The target was a nicotinamidase-related amidase from Clostridium.

Target sequence: MILEKSYDYLIEKTKPSSFYETNLEEILKKENITEIVISGYMTQMCCDTTAREAFHRGYHVDFLSDATGTIDVNNEVGSISSKDLHKATLIAQSLKFSNVISTMEWMELSNI

Starting antibody Fv, numbered sequentially along each chain: VH: QVQLVQSGAEVKKPGASVKVSCKASGYNFTNNKMHWVRQAPGQGLEWMGRIIPRYDDAKYAPRLQDRVTMTRDTSTSTVYMELSSLRSEDTAVYYCARGFYKSLDYWGQGTTVTVSS VL: DVVMTQSPLSLPVTLGQPASISCKSSQSLDDSSGYTLLNWFQQRPGQSPRRLIYWASNRASGVPDRFSGSGSGTDFTLKISRVEAEDVGVYYCMQGVQLPFTFGQGTRLEIK

A model of the two together, with the target as the first chain:
């Protein structure tokens, strides 16, 4: 996330979900927002968690396949490349929680 | 593998209407616009309009705006184009084509519409 | 409306020789995002159009590298480095800058 860019709101969180113990939903309701677009880092962590919570709260979620990303992970459970972890997360998202879409596809829908 | 499969050929009389379907598969139907392009026999290509299936939002070529209607059914991933008050010059092959950022990346097989008295 | 003008309209070519098709637009096809919104399509006899080139110079997936596009502003060229028998058909340019999308008249490529 580039904090030097202009934005309308800044939400500070302590857990992966942007909704957990924040005023995010108050802002979304105030602005009559029903659709959310997810971009950022990491795909399987903050992006995934926020998208799933948004789904359960009744929002339509667009999950940007090429504006989310992650790193290689090696831990006591196993190892996985960033590419495979990203793809697995996108597949899981598309089963129920969000509409997986490229940035170019999403931008095209916003144009005339 | 993106596929756009159109309904079969139609023969119509002047003054009638025709409704052509385009069923999409191999991608998320609501991620893209869908365009319609026609081609009269021996002639070039004419853009007719496009629909945004996610929003049910259509725009039409000014020449056809009062005669063409585009609709969709998201449950069947299908787009429809209806052209009314048919004339002999509406005889053409009608194509659906998937939109991607100011381009048309995949095309249907075409539907021949013949208008004759 | 943006007028698209192709030349030549008929292009007889000897098998194995190069071919070049010109497309000119009545206004610039460069957009504010830095893309040049010119497309090239091929229509083989009895078939639907097929995209060859998008954004002036990008080859579509599955298109042989003997096809190349170039140009910016109002002047564009499609080149085939060595014409093969399967290249017979009609070639169209199309502008994507504004609605209605408009096509050139088509160039019929034939083997001598």

All structures and outcomes described here were computed, and none was verified by measurement.

The first mutant changed heavy-chain Asn31 to Arg and Asn32 to Arg. Asn31 had hydrogen-bonded to target Asn99 and the Val100 backbone and rested against Ile101, while Asn32 had grazed Glu105 and Leu109. Swapped into the starting template, the pair left predicted binding about the same and was not kept. Arg31 retained the backbone bond and formed a salt bridge with target Glu105, and Arg32 met Glu108. The loss of hydrogen bonds to target Asn99 may have offset these gains.

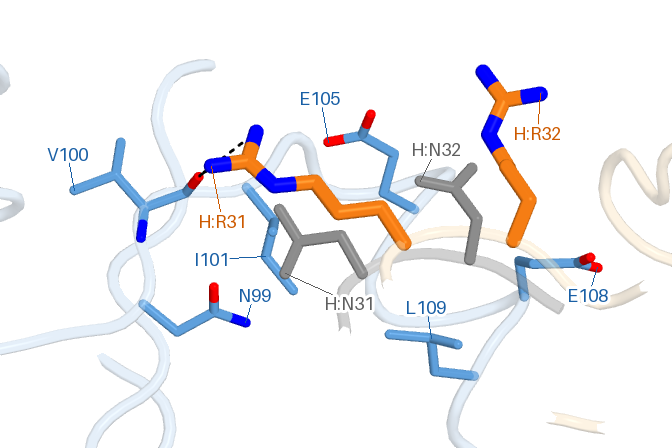
Heavy-chain Asn31 to Arg and Asn32 to Arg (old side chains gray, new orange), near target Asn99, Glu105 and Glu108 (blue). In every panel, a dashed line is a polar contact in that particular model; some don't hold up in repeat predictions, and the text doesn't count them.

Heavy-chain Asn32 to Arg was then combined with heavy-chain Lys33 to Val and light-chain Tyr35 to Phe. Lys33 had salt-bridged target Glu108 and bonded to the backbone of Glu108, Asn111 and Ile112; Tyr35 had touched target Met104. For this trio, predicted binding improved, and the mutant became the template. Arg32 paired with target Glu105, Val33 lay against Glu108 and Ile112, and Phe35 stayed on Met104. A compact valine may have fitted better than a long lysine, although no mutation was tested alone.

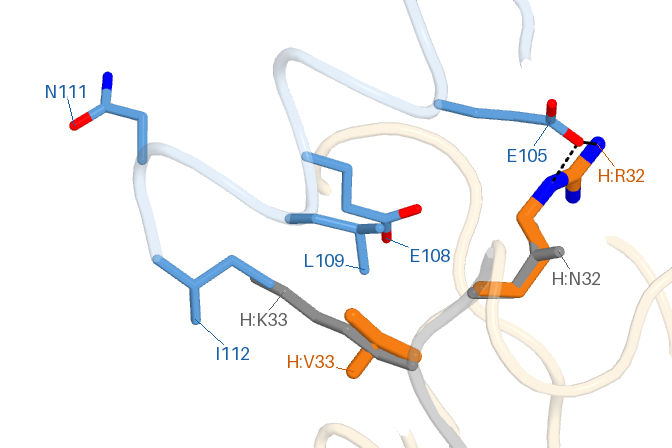
Heavy-chain Lys33 to Val and Asn32 to Arg, near target Glu105, Glu108 and Ile112.

Heavy-chain Asn31 to Ile, Arg54 to Lys and Lys102 to Trp followed. Arg54 had formed salt bridges with target Glu35 and Asp62 and bonded to His60, while Lys102 had bonded to the target's Asn111 backbone. The mutant's predicted grip was far looser, and it was discarded. No reliable structure emerged, but isoleucine could not have supplied the side-chain hydrogen bonds of Asn31.

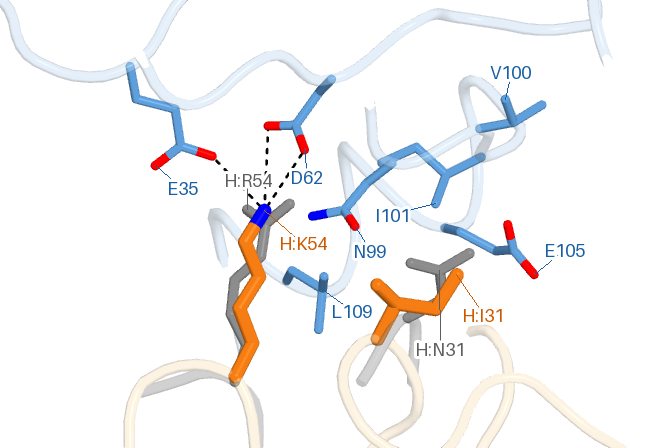
Heavy-chain Arg54 to Lys and Asn31 to Ile, near target Glu35, Asp62 and Asn99.

Heavy-chain Asn31 to Leu was paired with Gly99 to Lys, replacing a glycine that had only brushed target Glu108. These CDR-H1 and CDR-H3 mutations greatly weakened modelled binding, and the template stood. The binding geometry was uncertain; lost hydrogen bonds or crowding by the lysine were both plausible causes.

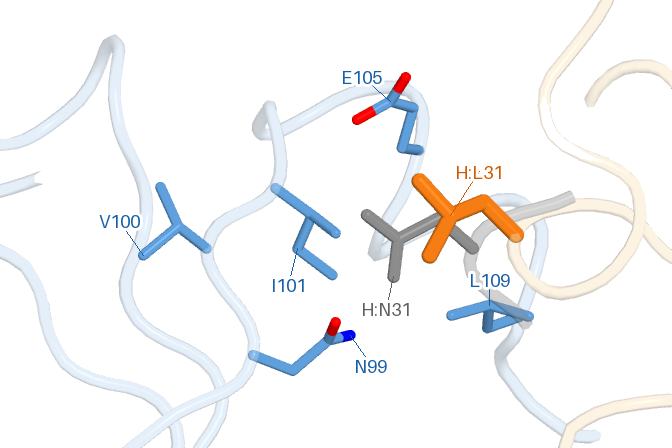
Heavy-chain Asn31 to Leu, near target Asn99, Val100 and Ile101.

Another mutant carried heavy-chain Tyr55 to Trp, Phe100 to Ile and Tyr101 to Lys. Tyr55 had bonded to target Glu35, the backbones of the other two had bonded to target Glu108, and Tyr101 had covered Met104, Met107 and Glu108. Placed in the template, the mutations severely impaired predicted binding and were dropped. The complex could not be modelled with confidence, though trading a ring for a charge beside two methionines may have been costly.

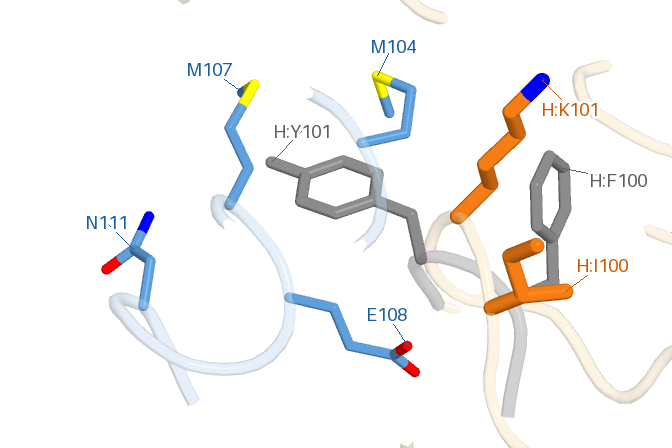
Heavy-chain Tyr101 to Lys and Phe100 to Ile, overlaid on the template's pose near target Met104, Met107 and Glu108.

Heavy-chain Asn28 to Thr, Asn31 to Tyr and Arg32 to Phe replaced the asparagines that had bonded to target Asn99 and the arginine paired with Glu105. Here, computed binding became much worse, and the template was retained. No dependable arrangement was found, perhaps because bulky rings suited these polar partners poorly.

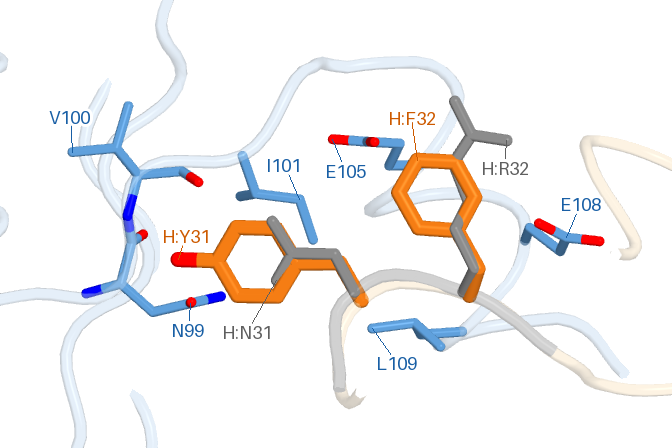
Heavy-chain Asn31 to Tyr and Arg32 to Phe, overlaid on the template's pose near target Asn99 and Glu105.

Heavy-chain Asn31 to Ile and Arg54 to Lys returned with Gly99 to Ala, at positions that had faced target Asn99, Asp62 and Glu108, respectively. The expected hold was far weaker, and the mutant was set aside. Its placement was unresolved, but the repeated loss cast suspicion on the two recurring mutations without separating them.

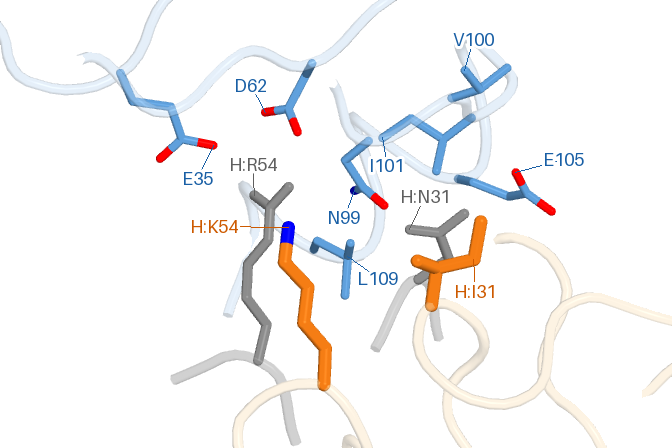
Heavy-chain Asn31 to Ile and Arg54 to Lys, near target Glu35, Asp62 and Asn99.

Heavy-chain Arg54 to Gly, Gly99 to Asp and Tyr101 to Thr altered the partner of target Glu35 and Asp62 and two neighbours of Glu108. These CDR-H2 and CDR-H3 mutations sharply weakened predicted binding and were rejected. Without a trustworthy structure, lost salt bridges, reduced packing and repulsion between the new aspartate and target Glu108 all remained possible.

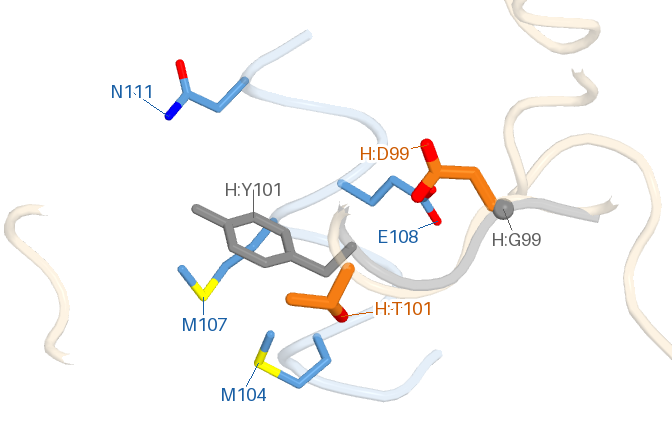
Heavy-chain Tyr101 to Thr and Gly99 to Asp, overlaid on the template's pose near target Met104 and Glu108.

Next came heavy-chain Gly99 to Ser and Phe100 to Tyr. The glycine had scarcely reached target Glu108, to which the phenylalanine's backbone had bonded. Introduced into the template, the pair boosted predicted binding and was carried forward. Ser99 and the heavy-chain Lys102 backbone now hydrogen-bonded to target Glu108, while Tyr100 lay against Met104 and Glu105. A small hydroxyl probably suited the carboxylate, though the ring's packing may also have contributed.

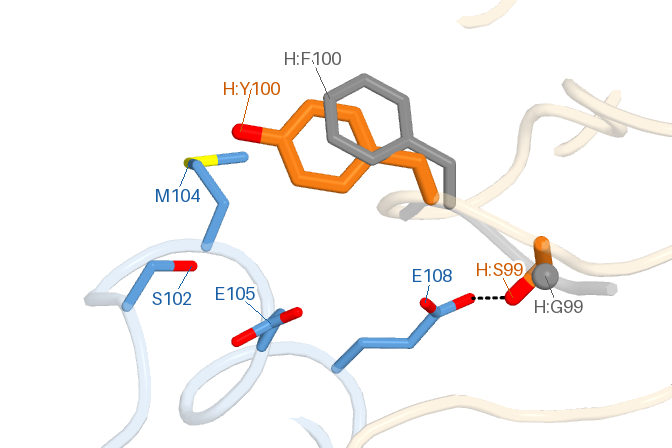
Heavy-chain Phe100 to Tyr and Gly99 to Ser, near target Met104, Glu105 and Glu108.

Heavy-chain Val33 to Lys and Arg54 to Thr accompanied light-chain Phe35 to Tyr. On the target, Val33 had contacted Glu108, Arg54 had held Glu35, His60 and Asp62, and Phe35 had touched Met104. With these mutations, modelled binding fell steeply, so the template stayed. The structure was indeterminate. Two mutations merely restored starting residues, which pointed tentatively to the missing arginine.

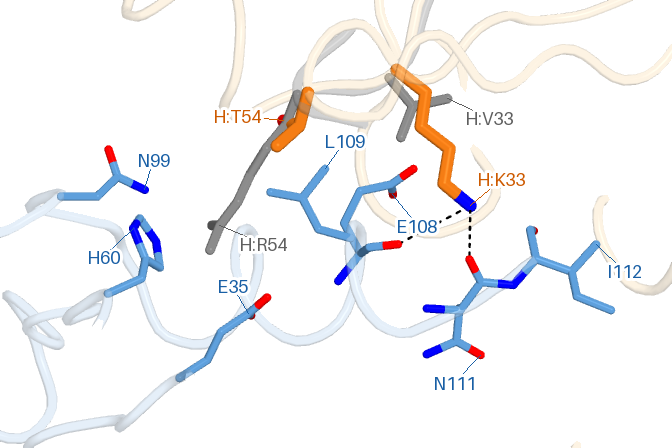
Heavy-chain Val33 to Lys and Arg54 to Thr, near target Glu35, His60 and Glu108.

Heavy-chain Arg54 to Asn and Tyr101 to Trp replaced the same arginine and a tyrosine that had contacted target Met104, Met107, Glu108 and the Ile112 backbone. The predicted grip was much looser, and neither mutation was kept. With no credible complex to inspect, the lost charge could not be distinguished from a poor fit of the larger ring.

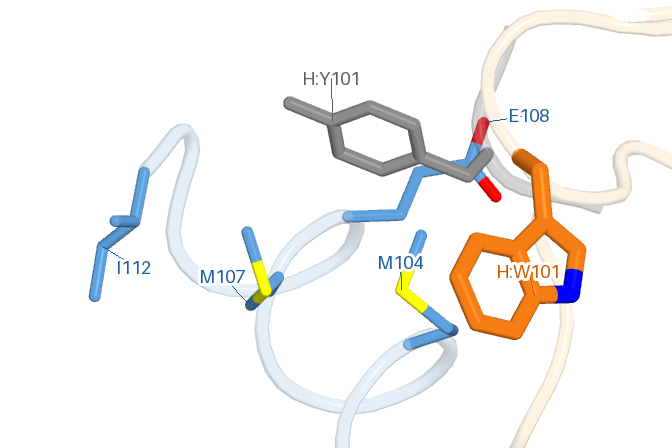
Heavy-chain Tyr101 to Trp, overlaid on the template's pose near target Met104, Met107 and Ile112.

Heavy-chain Asn31 to Arg, Val33 to Lys and Ile52 to Ala changed residues that had respectively bonded to target Asn99, leaned on Glu108 and skimmed Leu109. These CDR-H1 and CDR-H2 mutations greatly reduced computed binding and were discarded. Arg31 gained a salt bridge to target Glu105 as heavy-chain Arg32 lost its own, suggesting competition for one carboxylate. Lys33 bonded to the target backbone, but Ala52 made no lasting contact, and heavy-chain Arg54 lost its bridge to Glu35.

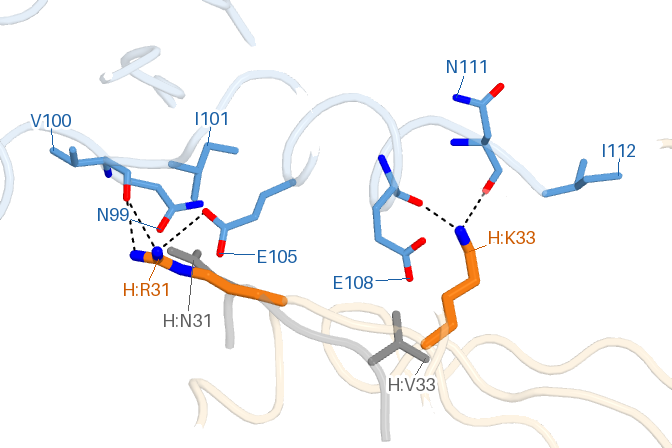
Heavy-chain Asn31 to Arg and Val33 to Lys, near target Val100, Glu105 and Glu108.

Heavy-chain Thr30 to Lys, Asn31 to Gly and Tyr55 to Thr were tried together. Thr30 had lightly touched target Leu109, whereas the others had bonded to Asn99, Val100 and Glu35. Substituted into the template, they badly impaired predicted binding and were not adopted. The docking was unreliable, but the shortened residues had plausibly lost their hydrogen bonds.

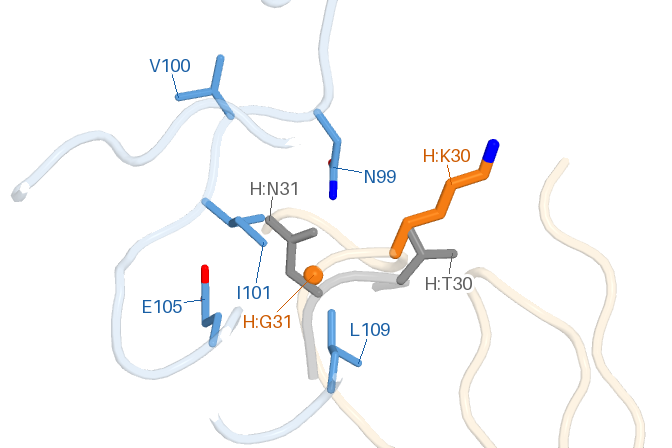
Heavy-chain Asn31 to Gly and Thr30 to Lys, near target Asn99, Val100 and Leu109.

Heavy-chain Arg32 to Asn was combined with light-chain Ser33 to His and Phe35 to Ile. Arg32 had salt-bridged target Glu105, Ser33 had hardly reached Met107 and Ile112, and Phe35 had rested on Met104. In this case, predicted binding got better, and the mutant became the template. His33 pressed against target Met107 and Ile112 and bonded to the latter's backbone, while Asn32 hydrogen-bonded to Glu105 and Ile35 stayed on Met104. Heavy-chain Tyr100 also bonded to target Ser102. Together these contacts may have outweighed the lost salt bridges to target Glu105 and Glu35.

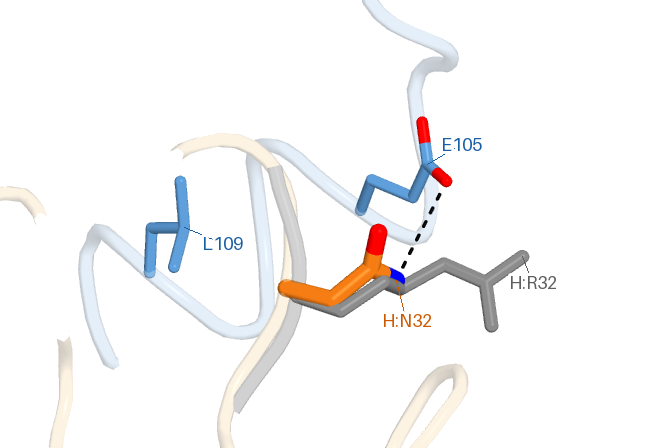
Heavy-chain Arg32 to Asn, near target Glu105 and Leu109.

Heavy-chain Tyr55 to Lys and Tyr101 to His came with light-chain His33 to Ile. Tyr55 had bonded to target Glu35, and the other two rings had between them covered Met104, Met107, Glu108 and Ile112. The modelled hold was far looser, and the template was kept. Lys55 bonded instead to the target's Leu109 backbone, His101 turned to Glu105, and Ile33 only grazed Met104. The antibody appeared to have shifted, giving up packing that the new polar contacts did not replace.

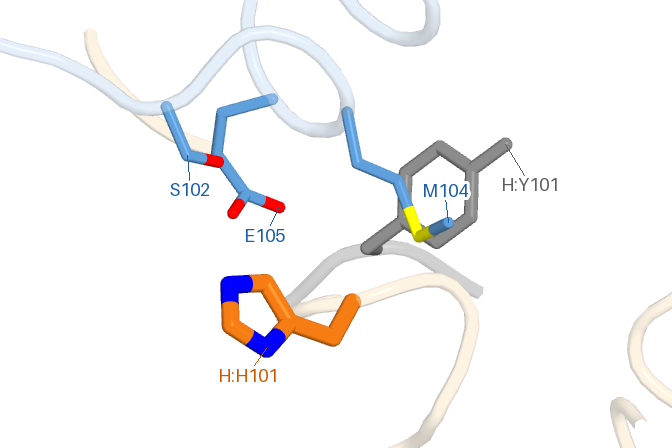
Heavy-chain Tyr101 to His near target Ser102, Met104 and Glu105, with the template overlaid on the mutant's pose.

The best design overall differed from the start by heavy-chain Lys33 to Val, Gly99 to Ser and Phe100 to Tyr, and light-chain Ser33 to His and Tyr35 to Ile. It was predicted to bind far better, through a confidently modelled interface.

Its sequence: VH: QVQLVQSGAEVKKPGASVKVSCKASGYNFTNNVMHWVRQAPGQGLEWMGRIIPRYDDAKYAPRLQDRVTMTRDTSTSTVYMELSSLRSEDTAVYYCARSYYKSLDYWGQGTTVTVSS VL: DVVMTQSPLSLPVTLGQPASISCKSSQSLDDSHGITLLNWFQQRPGQSPRRLIYWASNRASGVPDRFSGSGSGTDFTLKISRVEAEDVGVYYCMQGVQLPFTFGQGTRLEIK

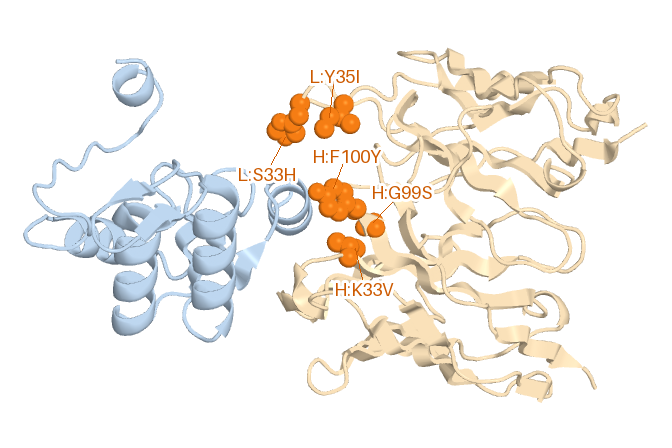
The whole final complex, with the target pale blue, the antibody pale orange and side chains differing from the start as orange spheres.

The predictions favored covering the target's Met104 to Leu109 helix with rings and compact nonpolar groups while offering hydrogen bonds to its glutamates. Heavy-chain Tyr100 and Tyr101 and light-chain Ile35 and Trp55 surrounded target Met104, and light-chain His33 extended the cover to Met107 and Ile112. On the heavy chain, small Val33 and Ser99 suited target Glu108, and either Asn or Arg at position 32 served Glu105.

Beside the helix, the predictions favored keeping the heavy chain's polar anchors: Asn28 and Asn31 for target Asn99, Arg54 for Asp62, and Tyr55 for Glu35. They disfavored every mutant that replaced heavy-chain Arg54, Tyr55 or Tyr101, put a hydrophobic residue or glycine at heavy-chain 31, or put a charge at heavy-chain 99. Because mutations always came in groups, these preferences were better supported as combinations than as rules for single residues.